Nanobody design against a BC1872 family protein from Priestia

Target sequence: MENKEIDRLIIDKVLELPYHETEWFGYWVVLKEGQLSTLFSPSSNIQDAWIVLEKFKEKDFLYTVQNQVGGNYEVSLTDWGGMCSTFRGVNESLPLAICQASLKAKGIEIN

Starting nanobody, numbered sequentially along the chain: DVQLVESGGGLVQPGGSLRLSCAASESIFSLSNAAWYRQGPGEQRELVAVITSDGRTGYADSVKGRFTISRDNAKNMVYLLMSNLRPEDTAVYYCNRGLLVPWGQGTQVTVSS

Predicted starting complex, target first:
Amino acid sequence: MENKEIDRLIIDKVLELPYHETEWFGYWVVLKEGQLSTLFSPSSNIQDAWIVLEKFKEKDFLYTVQNQVGGNYEVSLTDWGGMCSTFRGVNESLPLAICQASLKAKGIEIN
Amino acid sequence: DVQLVESGGGLVQPGGSLRLSCAASESIFSLSNAAWYRQGPGEQRELVAVITSDGRTGYADSVKGRFTISRDNAKNMVYLLMSNLRPEDTAVYYCNRGLLVPWGQGTQVTVSS
């Protein structure tokens, strides 16, 4: 799955925010103050990815971020208030590992 | 608590140049995407330029070839170099450093003969 499609799915399914695609690169989240929008790229930008992770914390998920031998990151999301299911993303890119775990938690397959 | 401070505006003649600066209080924002917007009198705020954390840039058609967005991650600064300024560039210029970062007060640019 391409990073651009991951970004769209995060905005649409995880954050549930209005967005648009423009002649500019990437997806842009619509800001409440009128028709302004801002670039949001959680698959490649760590600041944007942390917003996604904090959204899960607001929903009573527990999360971990750990590095692994070999240079990968593992991100886990555990649904504390539900069945205690754990969703994991593993990638050499921390932003991608966060997005993978987040999409899995929403039932979206990432190959 | 993040604070954005735009600076470098002023009064210039048509054809002049200015460099705007955007400072953020937190060094982690050296990893952010950043953008410049502007708002002219009686107008809505419009996007002018964008720079990603890895340095890719984009520009509104009205400023292509005249404006250059750049960043200095060591100083946690984002800049807008404006050249060949025109009266229609007159606006308050605002920097944005992410989805949840509050807007700063902006910096006024006035281009007048």

All structures and outcomes described here were predicted by computation, and none was measured.

1. The first variant changed V to T at position 101, in the nanobody's CDR3, where the valine only grazed target Q47. Predicted affinity was essentially unchanged, and the starting design was kept. The threonine grazed Q47 too, while framework Q44 gained a contact with target Q35. A position so marginal to the interface probably had little preference between these similarly shaped side chains.

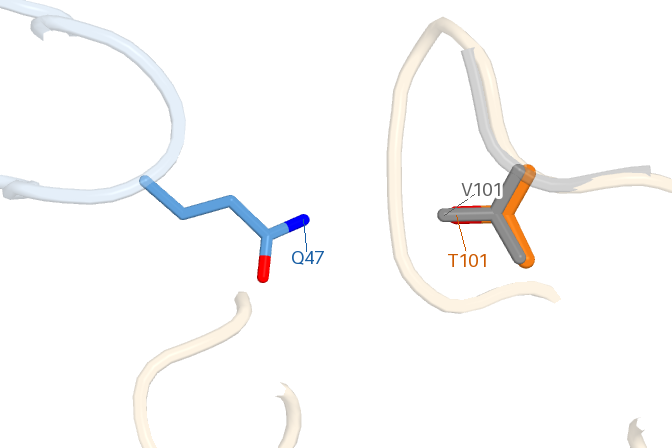
V to T at position 101 beside target Q47, with the old side chain gray, the new one orange and target residues blue. Here and below, any dashes link polar atoms that lie close in one sampled model; only those that persist from model to model count as bonds in the text.

2. Two changes came together: N to D at position 33 in CDR1 and S to F at position 53 in CDR2. N33 had packed against target L39 and hydrogen-bonded to S41 and D48, and S53 had hydrogen-bonded to target N45. The pair left predicted affinity about level and was not kept. D33 still met L39 but bonded to N45 instead, its negative charge close to that of D48. F53 lay against target S44 and N45, and nearby backbone hydrogen bonds shifted. New packing may have offset charge repulsion.

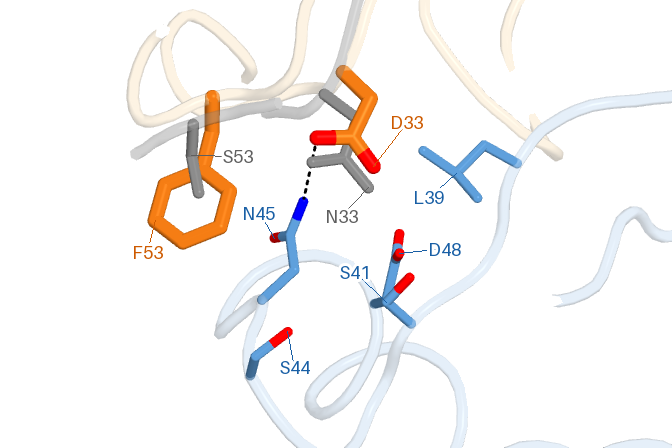
N to D at position 33 and S to F at position 53, with target L39, S41, S44, N45 and D48.

3. In CDR3, L became G at position 99. The leucine had nestled among target V29, T38, F40 and I51. Predicted affinity was far lower, and the variant could not be placed reliably on the target. Glycine presumably left this mostly hydrophobic patch uncovered, and may also have loosened the loop.

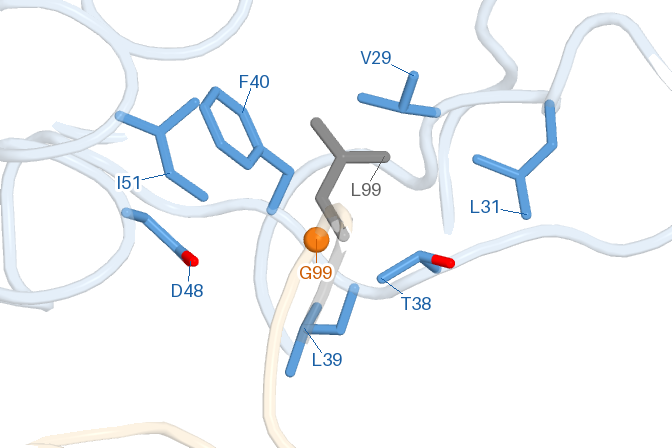
L to G at position 99, with target residues including V29, T38, F40 and I51.

4. This variant changed N to Y at position 96, a CDR3 residue that had hydrogen-bonded to target T38. The result was a much lower predicted affinity. No dependable model of the complex emerged, so the cause was uncertain, but a broad, rigid ring may not have fitted beside the target's strand.

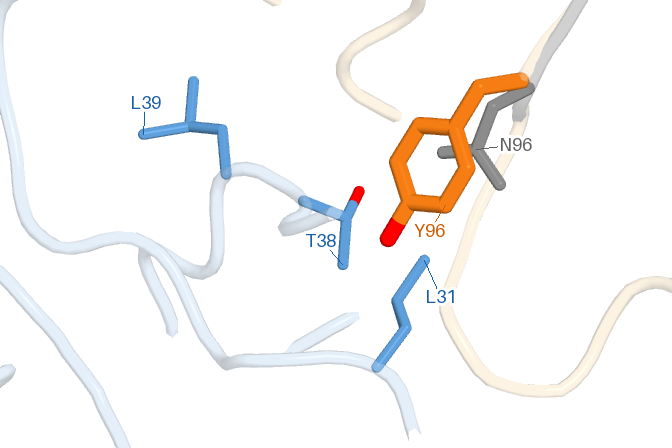
N to Y at position 96, laid onto the earlier design's pose, with target L31, T38 and L39.

5. Next came L to F at position 99, replacing the side chain that sat against target V29, T38, F40 and I51. Predicted affinity was lower, and the binding arrangement was uncertain. Phenylalanine is hydrophobic too, which suggested that the patch distinguished a branched side chain from a larger, flat one.

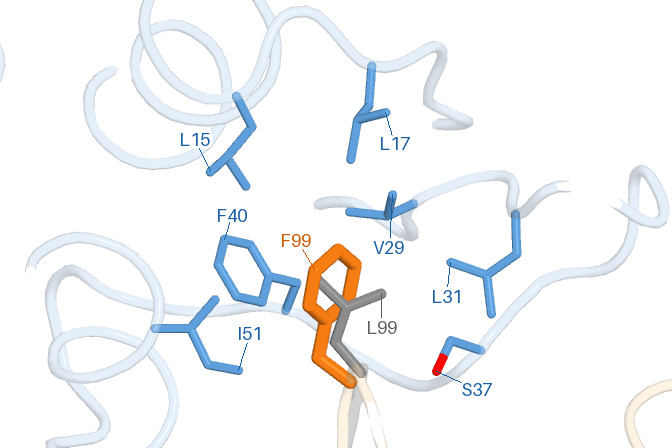
L to F at position 99, with target residues including L17, V29, F40 and I51.

6. N to Q at position 33 was combined with N to R at position 96. N33 had contacted target L39, S41 and D48, and N96 had bonded to target T38. Together they gave far lower predicted affinity, with no trustworthy placement on the target. Both side chains grew longer and could have overshot their partners, but neither could be blamed individually. The starting design remained the best design so far.

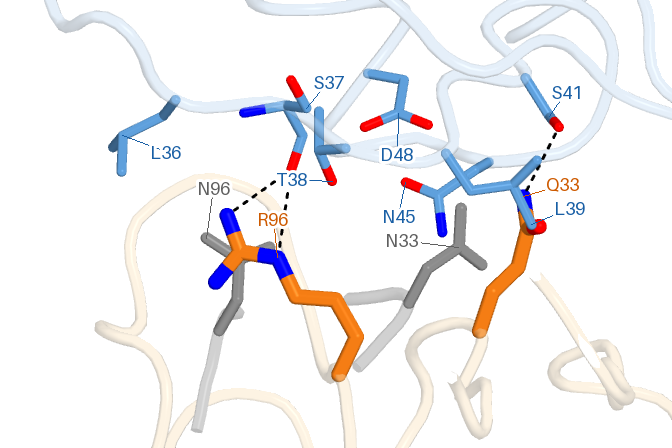
N to Q at position 33 and N to R at position 96, with target residues including T38, L39, S41 and D48.

7. The changes here were L to H at position 31 in CDR1 and V to P at position 50 in CDR2. Nanobody L31 had touched target I46 and made a backbone hydrogen bond to N45, while V50 had rested on target W24, F25 and W28. Predicted affinity was higher, and this became the best design so far. H31 kept the backbone bond without touching I46, P50 met the same aromatic residues, and framework A60 lost contact with target W24. Proline often stacks well on aromatic rings, and histidine may have suited the polar surroundings, but the gain could not be assigned to either alone.

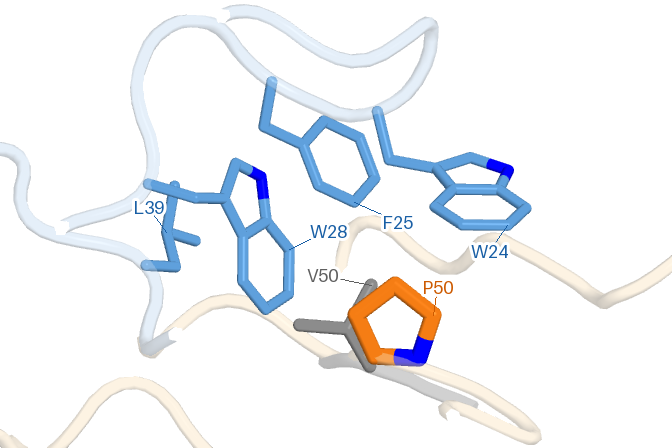
V to P at position 50, with target W24, F25, W28 and L39.

8. With H31 and P50 in place, L was changed to F at position 99, where leucine still contacted target V29, T38, F40 and I51. This time predicted affinity was far lower, and the model did not settle on a reliable complex. The changes in the other loops had apparently not made the ring any easier to accommodate.

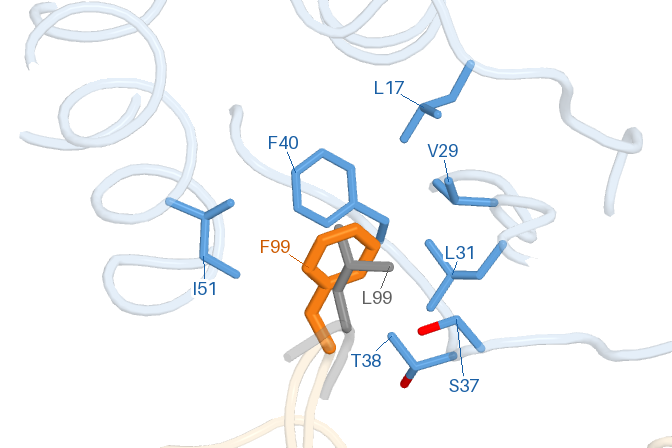
L to F at position 99, with target residues including V29, T38, F40 and I51.

9. This variant paired N to T at position 33 with S to L at position 53. N33 had lain against target L39 and bonded to S41 and D48, and S53 had bonded to target N45. A large drop in predicted affinity followed, leaving no credible arrangement to inspect. The shorter threonine may have missed asparagine's partners, and leucine has no side-chain group for hydrogen bonding, but their effects could not be separated.

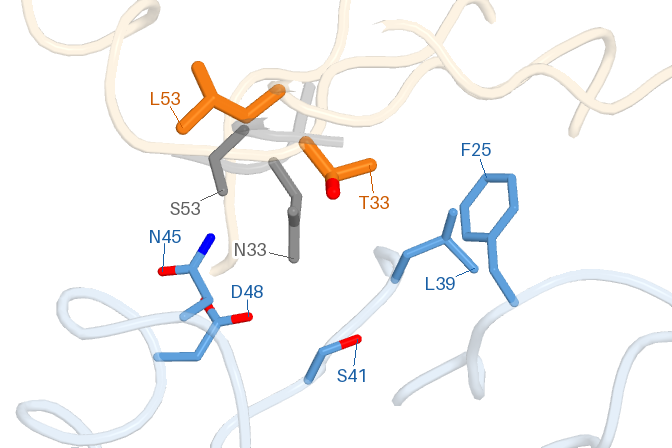
N to T at position 33 and S to L at position 53, with target F25, L39, S41, N45 and D48.

10. In CDR2, T became H at position 57, which had only brushed target F25. The variant had lower predicted affinity. Histidine likewise brushed F25, and the hydrogen bond from nanobody S53 to target N45 disappeared. The larger side chain may have nudged the loop, though the contacts offered no firm explanation.

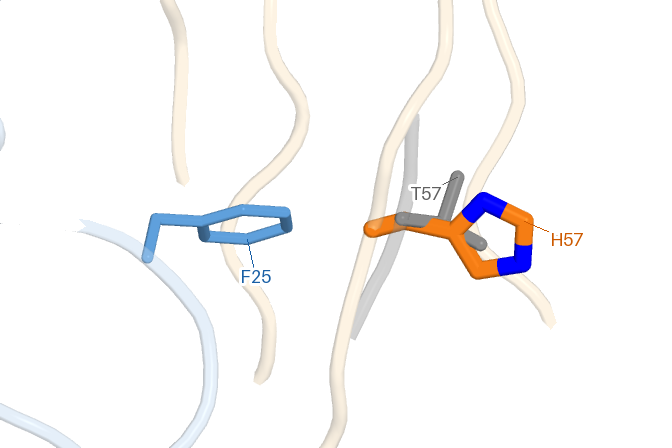
T to H at position 57, with target F25.

11. The next change was N to K at position 96, replacing the hydrogen-bond partner of target T38. Predicted affinity came out higher, and K96 joined H31 and P50 in the best design so far. The lysine only lightly touched target L31 and T38, and the bond from nanobody S53 to target N45 was lost, so neither that bond nor the one to T38 was essential. The contacts did not explain the gain, although a slender, flexible chain may have fitted where tyrosine had not.

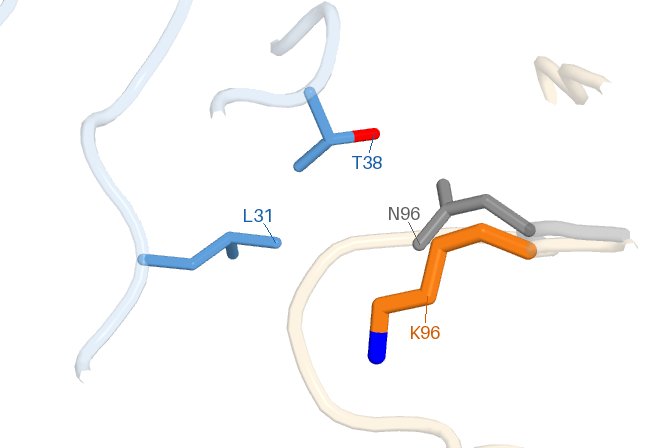
N to K at position 96, with target L31 and T38.

12. S was changed to G at position 53, where the serine now made only glancing contact with target N45. This gave higher predicted affinity, and G53 was carried forward into the best design so far. Glycine was just as loosely in touch with N45. With no new contact to account for the result, one possibility was that its backbone freedom eased the CDR2 turn.

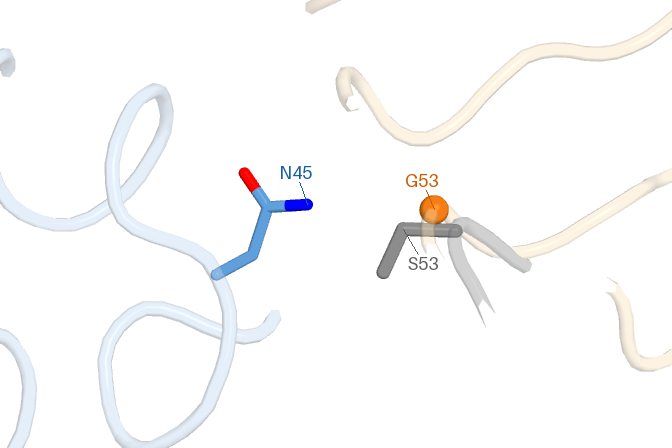
S to G at position 53, with target N45.

13. Further along CDR2, R became W at position 56. The arginine had lain against target F25. Predicted affinity was lower with tryptophan, although it also packed against F25. The contacts left the reason open, but a flexible, charged side chain may have suited this spot better than a bulky ring.

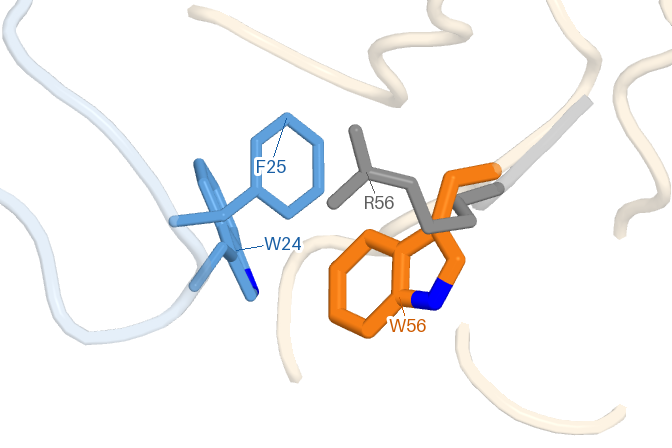
R to W at position 56, with target W24 and F25.

14. In CDR1, F was changed to N at position 29, where the ring had rested on Q47 of a target helix. Predicted affinity stayed about the same, and F29 was retained. N29 also packed against Q47 and added a backbone hydrogen bond to it. That polar interaction may have made up for the smaller surface.

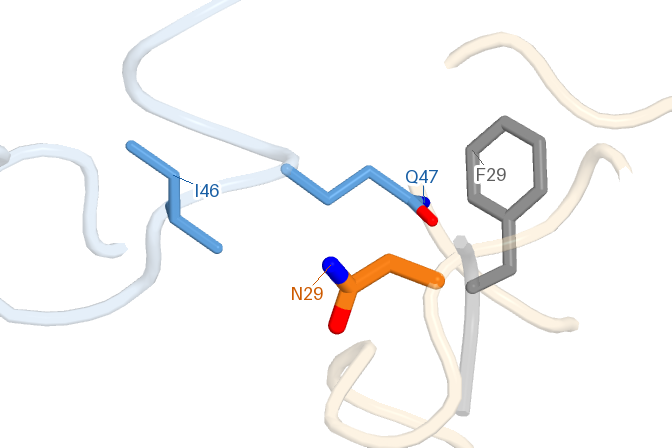
F to N at position 29, with target I46 and Q47.

15. H to L at position 31 was combined with K to T at position 96. H31 had made a backbone hydrogen bond to target N45, and K96 by now packed against target L31. Predicted affinity was much lower. The restored leucine kept the backbone bond, but T96 merely grazed target T38. Nanobody Y37 lost its packing on target L36, while N33 gained contact with target N45 and L99 with target I51. Losing lysine's reach may have mattered, but so may losing the histidine.

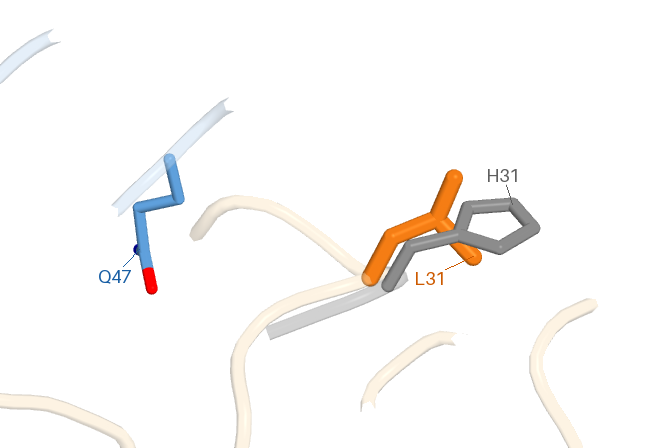
H to L at position 31, with target Q47.

16. L to F at position 99 was tried in the design carrying H31, P50, G53 and K96, where leucine packed against target V29 and F40. The variant's predicted affinity was far lower. The modelled ring touched target L17, V29, L31, T38, F40 and I51. Touching more of the target did not mean fitting it better, and the ring may have crowded the patch.

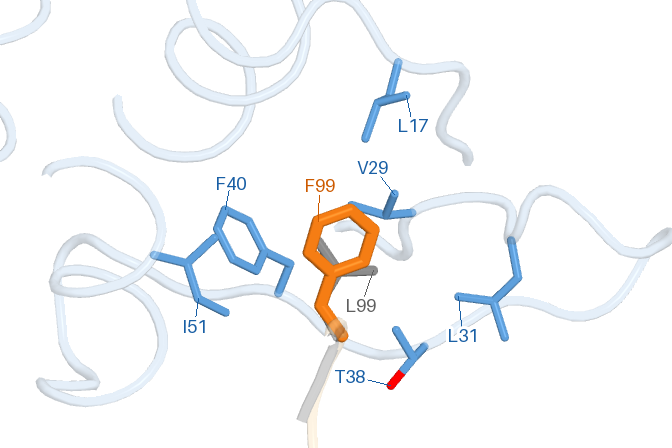
L to F at position 99, with target L17, V29, L31, T38, F40 and I51.

17. Within CDR2, P to W at position 50 accompanied G to L at position 53. P50 had sat against target W24, F25 and W28, and G53 had just brushed target N45. Predicted affinity fell steeply, and no reliable complex was obtained. Tryptophan may have been too large for the aromatic cluster, or leucine may have constrained the turn; the pair did not reveal which.

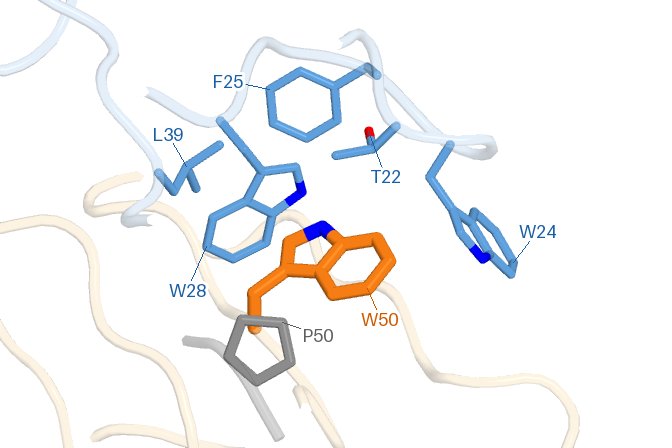
P to W at position 50, with target T22, W24, F25, W28 and L39.

The best design overall was variant 12, with far higher predicted affinity than the start and a confidently modelled interface. It carried L to H at position 31, V to P at position 50, S to G at position 53 and N to K at position 96.

Final sequence: DVQLVESGGGLVQPGGSLRLSCAASESIFSHSNAAWYRQGPGEQRELVAPITGDGRTGYADSVKGRFTISRDNAKNMVYLLMSNLRPEDTAVYYCKRGLLVPWGQGTQVTVSS

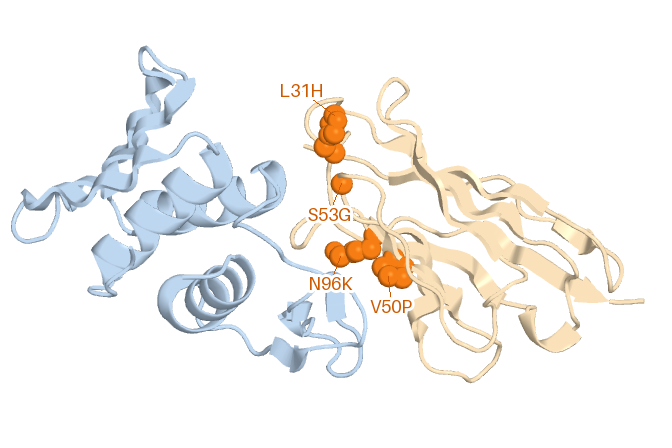
The whole final complex, with the target pale blue, the nanobody pale orange and side chains that differ from the start as orange spheres.

The predictions favored a nanobody that covered the target's hydrophobic patches with modestly sized side chains. The clearest preference was for leucine at position 99, against target V29 and F40, with L100 alongside on target I51. The aromatic cluster of target W24, F25 and W28 took a compact proline at position 50, supported by nanobody L47, T52 and R56. Framework Y37, R45 and W103 surrounded target L36, and Y37 also bonded to the backbone of target S37, though these framework positions were never varied.

On the polar side, the favored design kept N33 to hydrogen-bond with target S41 and D48, and the backbone of H31 bonded to target N45. Histidine at 31 and proline at 50 were supported only as a pair. Lysine was preferred at position 96, beside target L31, and glycine at position 53, while positions 29 and 101 tolerated the polar replacements tried. The predictions argued against glycine or phenylalanine at 99, tyrosine at 96, tryptophan at 56 and histidine at 57. Every variant that introduced an aromatic ring as its only change had lower predicted affinity, so on this target close fit appeared to count for more than added bulk.